The binder covers a patch of short strands and loops on a Streptococcus DUF4314 domain-containing protein, where isoleucines and prolines lie beside charged side chains. It is an antibody Fv, numbered sequentially along each chain.

Target: MNYKIKNEIKKKYPIGSIIKLIKMDDPYAPPIGTIGKIVDIDDIGSLLIRWENGSSLRVTAYDDKIEIVKSF

Starting design: VH: QVQLVQSGAEVKKPGASVKVSCKAFGYNVLLYNMHWVRQAPGQGLEWVGWIQFHRGNTNYAQKFQGRVTMTRDTSISTAYMELSRLRSDDTAVYYCARLSLYPTDPDSKSYWGQGTMVTVSS VL: DIQMTQSPSSVSASVGDRVTIACRASQSVSDELNWYQQRPGKAPQLLIYAASSLASGVPSRFSGSGSGTDFTLTINSLQPEDFATYYCQQHESDPFTFGGGTKLEIK

Folding the sequences together gives this model.
């Protein structure tokens, strides 16, 4: 993955930010409105999320939508 | 208003099982795990595990693995914890809790049931 | 498992005093540390989240600080209603773990 693209994703979605799920078209997605914390970004640009409801699904910037509700 | 209401106190003999219920009010249960935390008399808090309402996934503390079963009925917003092969050292108050790991403004609270006393004695 | 060590186990103090309670994690929990207050016979209540943020309705005499492994709860100008046991708790990883508690007794 291009490291410049990964850095741009990190700028838009800083690690440690609290987010709300707006859209994820996946049969195992947490419900819309689920809160989570961005804990990392992987080598393909997916956001690793610690979800309040215990889901383990990652957020992809191209297909999924999240809203930042608190940043540090 | 978020509220968690638990079933009443239980007295059990060693070797029996107990099933405690926790009914949730005032929020979308699919968005959160339900945690179970116990407290033996005069002792601290001990995490038992959580259950996810959405998919029914569970995660148990190792010391309870094989003896605890957590279930839920989403249609009535109720979580259950069953503990089998009871011993006297399982005597404790058992709480259900929505721990709210990442509270957002304005709702920055945790929510706990009133507790269920389980007494295990001969 | 991440072990949480609280000190002191109990403290006796007067109304108006400043009380400090320490919590140490056996490995980094970042800022994923909560403080709970438990009054006798009651369920615990959230006091501090994210190491330093006050929960809703909590008086400003309470404050939390720290990150990583070392955390502190401070009560300034202790009031009679602050008689309780205080627990730290990490949620950085499963299993969630609590400190052993600090019982605060008012002289």
């Amino acid at each position: 993955m291009n490291y410049k693209i990964k850095n741009e994703i990190k700028k838009k979605y800083p690690i440690g930010s609290i987010i709300k799920l707006i859209k994820m078209d996946d049969p195992y997605a947490p419900p819309i409105g689920t809160i989570g914390k961005i804990v990392d970004i992987d080598d393909i640009g997916s956001l690793l999320i610690r979800w309040e409801n215990g889901s383990s699904l990652r957020v992809t910037a191209y297909d999924d939508k999240i809203e930042i509700v608190k940043s540090f | 208003q978020v509220q968690l209401v638990q079933s009443g106190a239980e007295v059990k003999k060693p070797g029996a099982s107990v099933k405690v219920s926790c009914k949730a009010f005032g929020y979308n249960v699919l968005l959160y795990n339900m945690h179970w935390v116990r407290q033996a008399p005069g002792q601290g808090l001990e995490w038992v595990g959580w259950i996810q309402f959405h998919r029914g996934n569970t995660n148990y503390a190792q010391k309870f693995q094989g003896r605890v079963t957590m279930t839920r009925d989403t249609s009535i917003s109720t979580a259950y914890m069953e503990l089998s092969r009871l011993r006297s050292d399982d005597t404790a108050v058992y709480y259900c809790a929505r721990l709210s790991l990442y509270p957002t403004d304005p709702d920055s609270k945790s929510y706990w049931g009133q507790g269920t006393m389980v007494t295990v004695s001969s | 498992d991440i072990q949480m060590t609280q000190s002191p186990s109990s403290v006796s103090a007067s109304v108006g005093d400043r009380v400090t309670i320490a919590c140490r994690a056996s490995q980094s929990v970042s800022d994923e540390l909560n403080w709970y207050q438990q009054r006798p016979g009651k369920a615990p209540q959230l006091l501090i989240y994210a190491a330093s943020s006050l929960a809703s309705g909590v008086p400003s005499r309470f404050s939390g600080s720290g990150s990583g492994t070392d955390f502190t709860l401070t009560i300034n100008s202790l009031q009679p209603e602050d008689f309780a046991t205080y627990y730290c708790q990490q949620h950085e990883s499963d299993p969630f773990t609590f400190g052993g508690g600090t019982k605060l007794e008012i002289k």

At the start, the heavy-chain loops surround target Glu52 and Asn53, while light-chain carboxylates pair with target Lys37 and Arg50. All structures and outcomes here are computed predictions, untested by experiment.

## Variant 1

The substitutions are heavy-chain Leu31Tyr/Gln52His/Tyr102Thr/Thr104Glu. Leu31 rests on target Pro31, Gly33 and Thr34, and Gln52 hydrogen-bonds to the target Asn53 backbone. Tyr102 spans target Ile18, Gly36, Lys37, Arg50 and Glu52, and Thr104 touches target Ile35.

The predicted effect on binding is strongly unfavorable. No reliable pose emerges, so the loss cannot be traced to any one substitution.

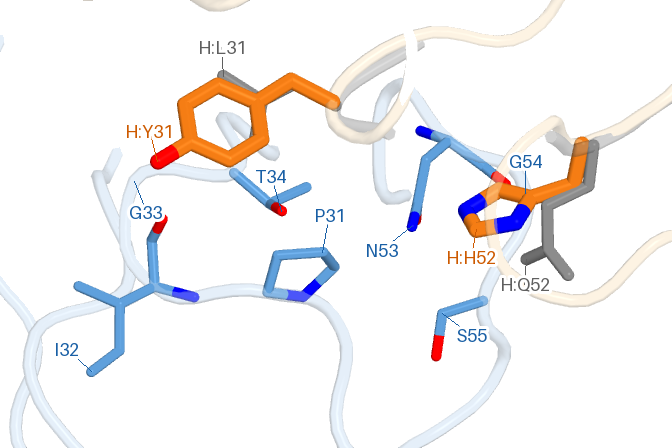
Heavy-chain Leu31Tyr/Gln52His overlaid on the earlier pose, with old side chains gray, new ones orange and target residues, including Pro31 and Asn53, blue. These views use one predicted model apiece and draw its polar contacts as dashes; the description keeps to bonds found in a majority of the models.

## Variant 2

Heavy-chain Tyr32Trp/Tyr102Asp/Thr104Ser comes with light-chain Ser53Gly. Both tyrosines contact target Glu52, the threonine meets target Ile35, and the serine has no steady partner.

Together they are predicted to weaken binding greatly. The complex is left uncertain, though a carboxylate replacing a ring beside target Glu52 is a plausible liability.

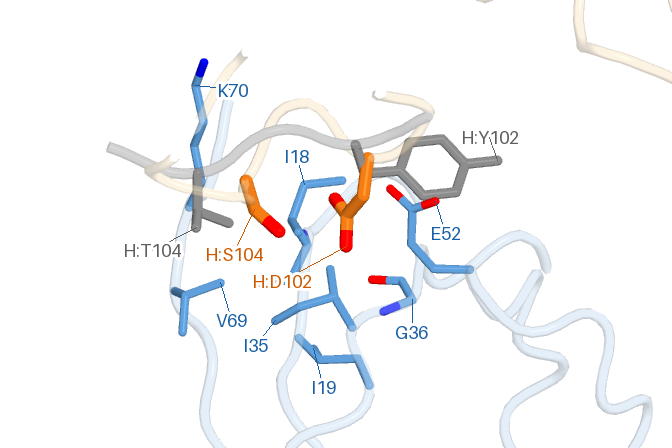
Heavy-chain Tyr102Asp/Thr104Ser overlaid on the earlier pose, near target Ile18, Ile35 and Glu52.

## Variant 3

Heavy-chain Thr104Val swaps a hydroxyl for a methyl where CDR-H3 meets target Ile35.

The modelled result is a gain in binding, and this becomes the working design. Valine lies against target Ile18 and Lys70, suggesting that this spot suits a nonpolar side chain. Other heavy-chain contacts form, while light-chain Asp94 loses its salt bridge to target Arg50.

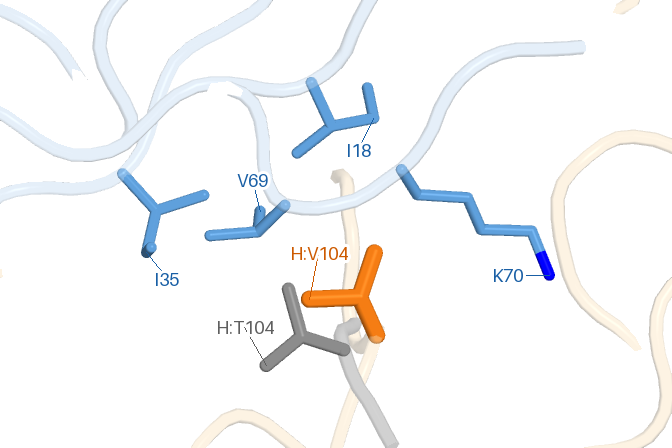
Heavy-chain Thr104Val with target Ile18, Ile35, Val69 and Lys70.

## Variant 4

Heavy-chain Tyr32Lys replaces the CDR-H1 ring lying against target Glu52.

With lysine in place, predicted binding is weaker than for the working design. It forms a salt bridge with that glutamate, but the pairing probably fails to repay the lost ring packing and the cost of shedding water.

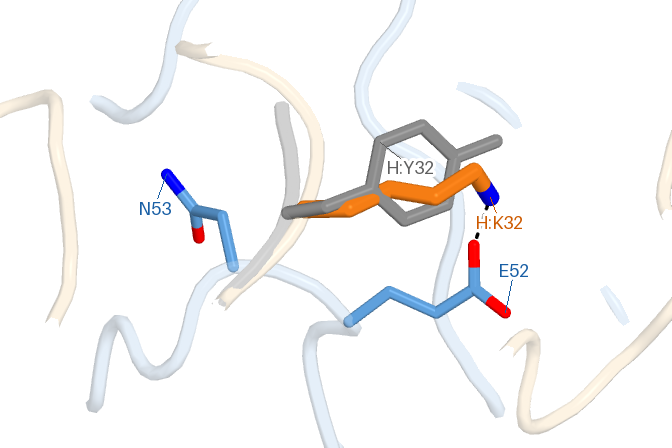
Heavy-chain Tyr32Lys with target Glu52 and Asn53.

## Variant 5

Heavy-chain Leu31His alters a CDR-H1 residue that touches target Pro31 and Thr34 and shares a backbone hydrogen bond with target Asn53.

Computed affinity stands about level with that of the working design, so leucine stays. Histidine keeps those contacts, reaches target Gly33 and bonds to the target Ile32 backbone, perhaps only offsetting the cost of burying a polar group.

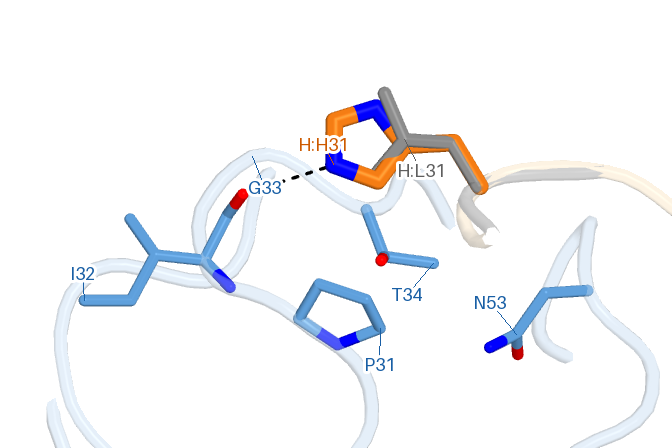
Heavy-chain Leu31His with target Pro31, Ile32, Thr34 and Asn53.

## Variant 6

Heavy-chain Asn33Asp/Gln52Ser/Leu101Phe joins light-chain Phe96Tyr. Asn33 and Gln52 hydrogen-bond along the target backbone from Glu52 to Gly54, Leu101 contacts target Arg50 and Glu52, and Phe96 grazes that arginine.

The computed call on binding is strongly unfavorable, and no dependable pose results. Added negative charge near target Glu52 and the shorter reach of serine could both contribute.

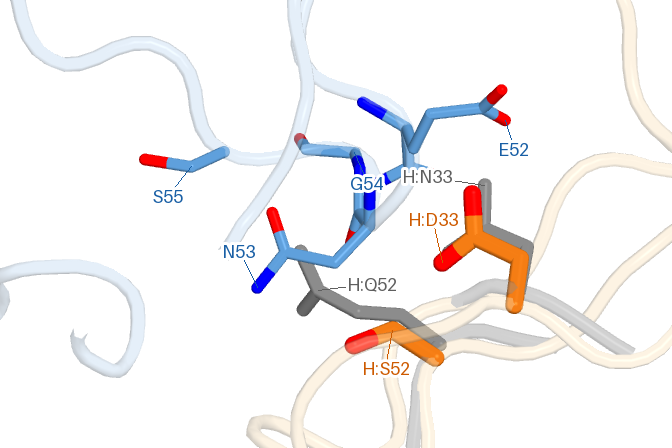
Heavy-chain Asn33Asp/Gln52Ser overlaid on the earlier pose, near target Glu52 through Ser55.

## Variant 7

Heavy-chain Tyr32Trp, now alone, enlarges the ring against target Glu52.

It is predicted to leave binding much as it is, and is not kept. Tryptophan covers the same glutamate while nearby contacts come and go, suggesting that either aromatic face serves.

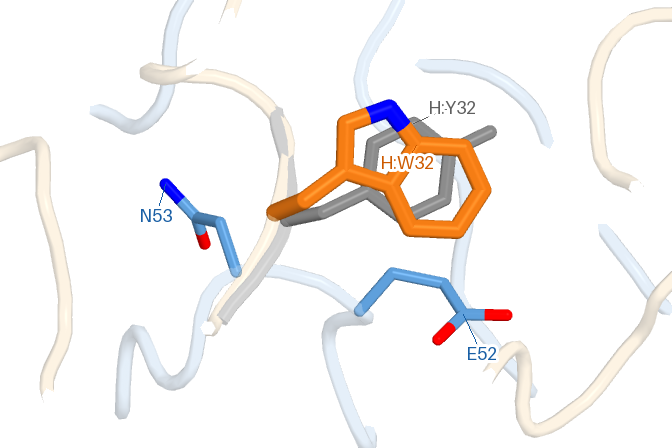
Heavy-chain Tyr32Trp with target Glu52 and Asn53.

## Variant 8

Heavy-chain Leu31His/Gln52Leu/Leu101Glu/Tyr102Glu changes the contact with target Pro31, the amide bonded to target Asn53 and Gly54, and two CDR-H3 residues holding target Glu52.

The modelled result is a large loss of binding relative to the working design, with no trustworthy pose. The new glutamates may repel target Glu52, and leucine cannot reproduce the amide's hydrogen bonds.

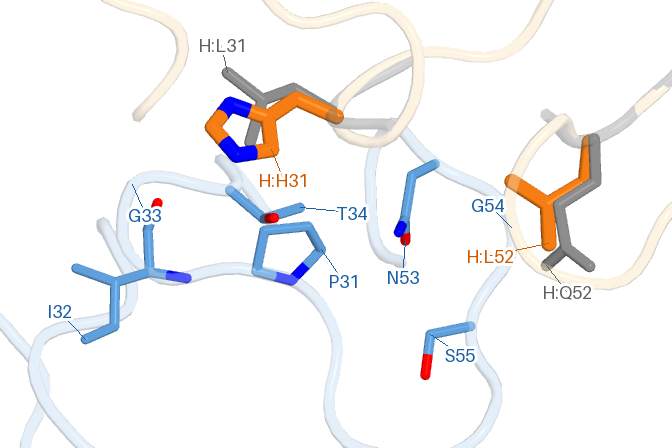
Heavy-chain Leu31His/Gln52Leu overlaid on the earlier pose, near target Pro31, Asn53 and Gly54.

## Variant 9

Heavy-chain Leu101Lys/Tyr102Val alters the pair covering target Arg50, Glu52 and the Ile18 patch. Light-chain Tyr49His/Ser53Gly accompanies it, at residues that brush target Lys70.

With these in place, predicted binding is far weaker. Valine retains tyrosine's neighbors but loses the backbone bond to target Glu52, while lysine keeps its backbone bond but loses its packing. Both light-chain contacts fade. A looser hold on the glutamate may explain the loss.

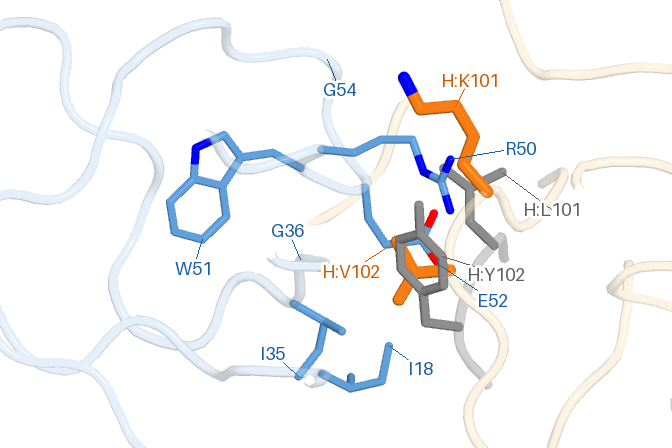
Heavy-chain Leu101Lys/Tyr102Val with target Ile18, Arg50 and Glu52.

## Variant 10

Heavy-chain Ser100Thr adds a methyl to a CDR-H3 residue just within reach of target Glu52.

Predicted affinity stands above that of the working design, and threonine is carried forward. Its own contact remains marginal. Light-chain Asp94 regains target Arg50 while some heavy-chain contacts lapse, so the contacts offer no clear explanation.

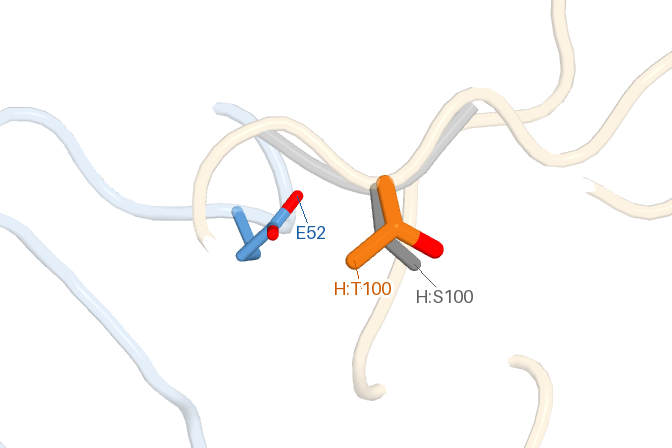
Heavy-chain Ser100Thr with target Glu52.

## Variant 11

In heavy-chain Tyr32Phe/His54Gln/Leu101Met/Lys109Pro, the tyrosine and leucine being replaced touch target Glu52, the histidine rests on target Pro30 and Pro31, and the lysine has no steady contact.

The predicted effect on binding is favorable, and all four enter the working design. Gln54 hydrogen-bonds to target Asn53 and the target Ala29 backbone. Met101 lies along target Arg50 and Glu52, Phe32 keeps the ring contact, and Pro109 stays off the interface. The new bonds and packing plausibly help, but no substitution can be credited alone.

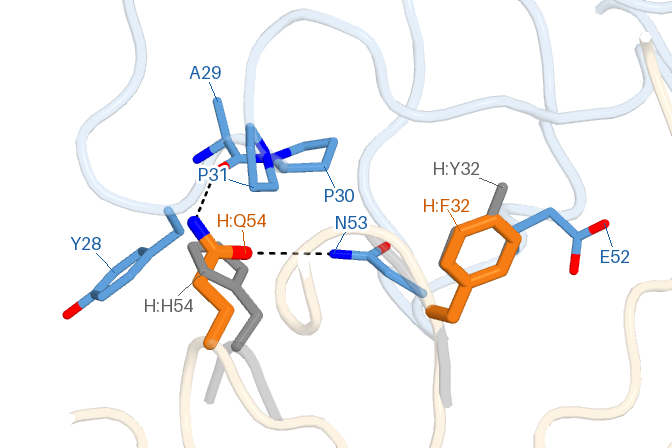
Heavy-chain Tyr32Phe/His54Gln with target Ala29, Pro31, Glu52 and Asn53.

## Variant 12

Light-chain Glu92Asp shortens a CDR-L3 residue whose backbone hydrogen-bonds to target Arg50.

This leaves modelled binding about unchanged, and glutamate stays. Aspartate only skims the arginine, which suggests that this particular bond contributes little.

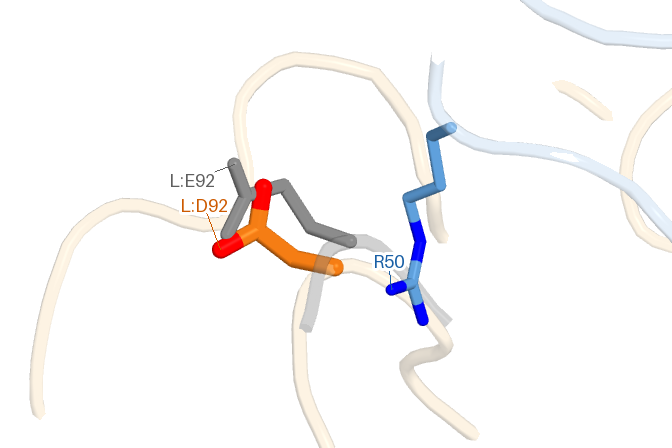
Light-chain Glu92Asp with target Arg50.

## Variant 13

Heavy-chain Leu30Met/Leu31Gln/Asn33Gln/Tyr102Thr changes CDR-H1 along target Pro31, Thr34, Glu52 and Asn53, plus the tyrosine reaching from target Ile18 to Glu52.

The computed result is a large loss of binding relative to the working design. CDR-H1 gains contacts, but threonine keeps only target Ile18 and the backbone bond to target Glu52. Losing the ring's broad coverage probably outweighs those gains.

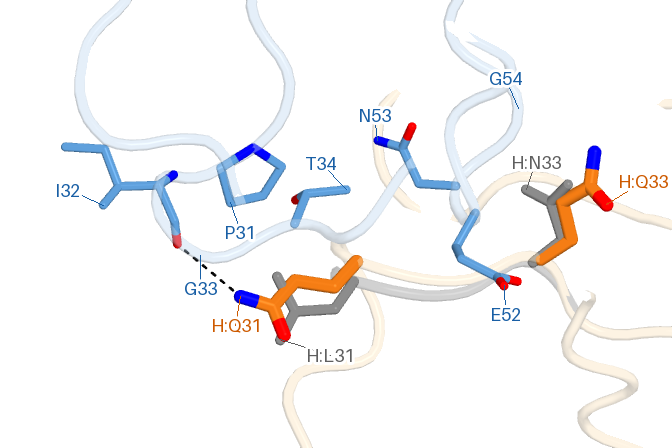
Heavy-chain Leu31Gln/Asn33Gln with target Pro31, Ile32, Asn53 and Gly54.

## Variant 14

Light-chain Glu32Asp shortens the CDR-L1 carboxylate paired with target Lys37.

With aspartate in place, predicted binding is weaker than for the working design. The pose shifts and the salt bridge gives way to a faint contact with target Lys6, so reach seems to matter as well as charge.

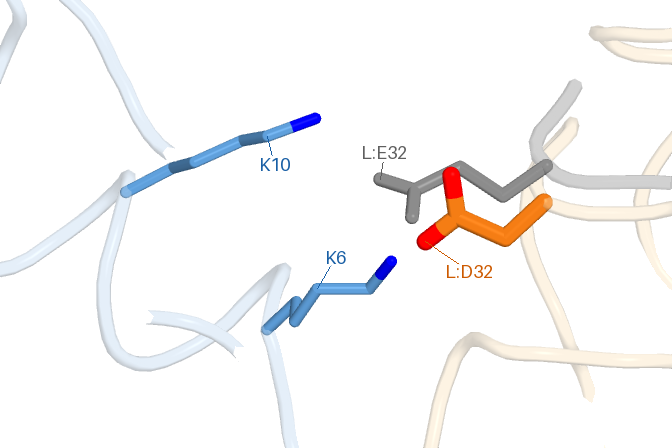
Light-chain Glu32Asp near target Lys6 and Lys10, with the old binder overlaid on the new pose.

## Variant 15

The substitutions are heavy-chain Leu31Gly/Gln54His/Thr100Asn/Pro106Asp. Leu31 covers target Pro31 and Thr34, Gln54 bonds to target Ala29 and Asn53, Thr100 grazes target Glu52, and Pro106 meets target Phe72.

Expected affinity stands below that of the working design. Glycine offers just a backbone bond to target Asn53, histidine keeps only the target Ala29 bond, asparagine stays marginal and aspartate makes no steady contact. The combined loss of packing is a likely cause.

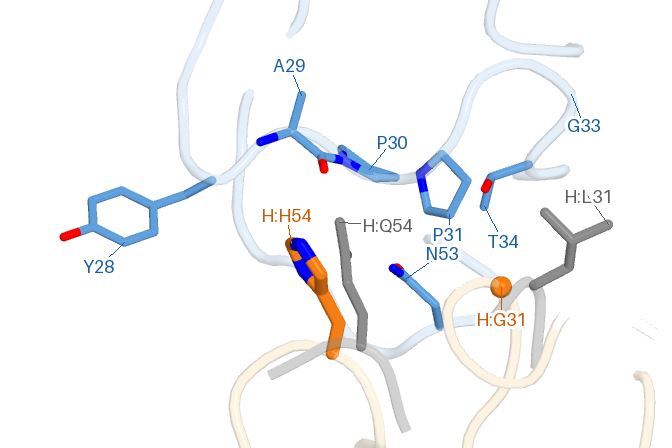
Heavy-chain Leu31Gly/Gln54His with target Ala29, Pro31, Thr34 and Asn53.

## Variant 16

Heavy-chain Phe32Lys/Gln54Val/Thr100Tyr/Pro103Asn replaces two neighbors of target Glu52, the amide bridging target Ala29 and Asn53, and a proline sharing a backbone bond with target Phe72.

The set is predicted to weaken binding sharply. The binder sits differently, with valine brushing target Leu57, tyrosine brushing target Asp43 and the other two unengaged. The original fit appears to be disrupted, with no single cause identifiable.

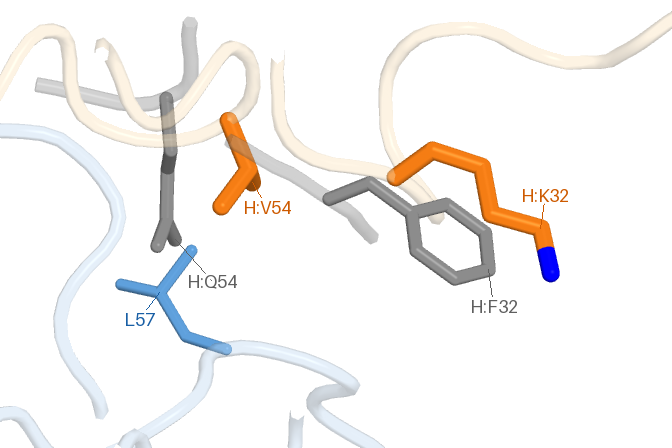
Heavy-chain Phe32Lys/Gln54Val near target Leu57, with the old binder overlaid on the new pose.

## Variant 17

Heavy-chain Pro103Ile changes only the CDR-H3 proline bonded to the target Phe72 backbone.

The modelled result is a loss of binding relative to the working design. In a different pose, isoleucine contacts target Lys10, Ile15 and Ile41, and its backbone bonds to target Asp40. Proline may hold the loop in a shape suited to the original site.

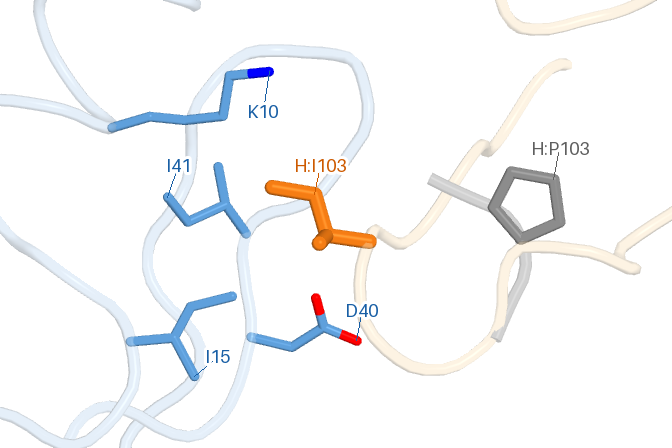
Heavy-chain Pro103Ile near target Lys10, Ile15, Asp40 and Ile41, with the old binder overlaid on the new pose.

## Variant 18

Heavy-chain Pro109Asn changes a CDR-H3 residue with no steady target contact.

With asparagine in place, predicted binding is about the same, and proline stays. Asparagine is equally unengaged, so this position seems tolerant.

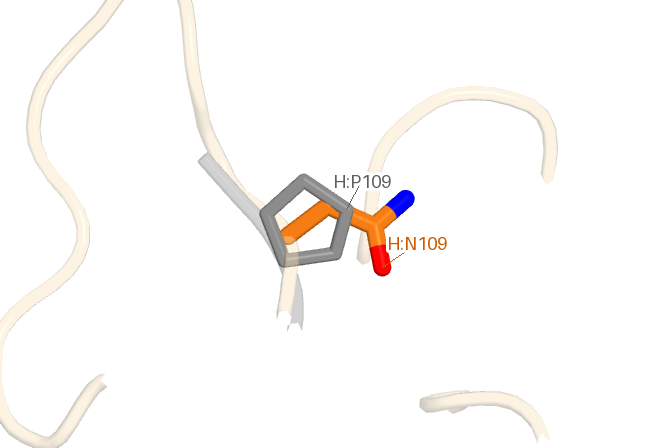
Heavy-chain Pro109Asn, with no target residue near enough to draw.

## The resulting design and what the target favors

The best design is variant 11, predicted to bind far better than the start. It carries heavy-chain Tyr32Phe/His54Gln/Ser100Thr/Leu101Met/Thr104Val/Lys109Pro and an unchanged light chain.

Final design: VH: QVQLVQSGAEVKKPGASVKVSCKAFGYNVLLFNMHWVRQAPGQGLEWVGWIQFQRGNTNYAQKFQGRVTMTRDTSISTAYMELSRLRSDDTAVYYCARLTMYPVDPDSPSYWGQGTMVTVSS VL: DIQMTQSPSSVSASVGDRVTIACRASQSVSDELNWYQQRPGKAPQLLIYAASSLASGVPSRFSGSGSGTDFTLTINSLQPEDFATYYCQQHESDPFTFGGGTKLEIK

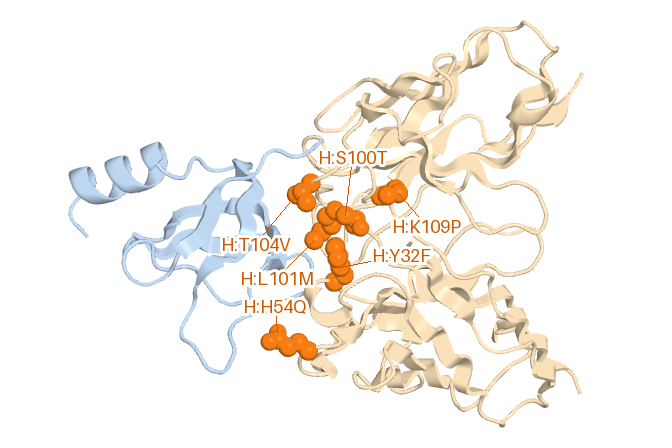
The final complex, with the target pale blue, the binder pale orange and side chains that differ from the start as orange spheres.

The predictions favor enclosing target Glu52 with uncharged packing and backbone hydrogen bonds: an aromatic ring at heavy-chain 32, methionine or leucine at 101, and tyrosine at 102. Every variant replacing that tyrosine fares far worse, although none replaces it alone. Heavy-chain Thr100, Pro103 and Val104 each have support from a single substitution.

Around target Pro31 and Asn53, the favored arrangement has leucine or histidine at heavy-chain 31 and amides at 33, 52 and 54, the amides supported only by combined substitutions. Light-chain Glu32 appears to need its full length to reach target Lys37, while CDR-L3 engages target Arg50.

The predictions argue against new charges of either sign beside target Glu52, and against trading broad packing for an extra polar contact.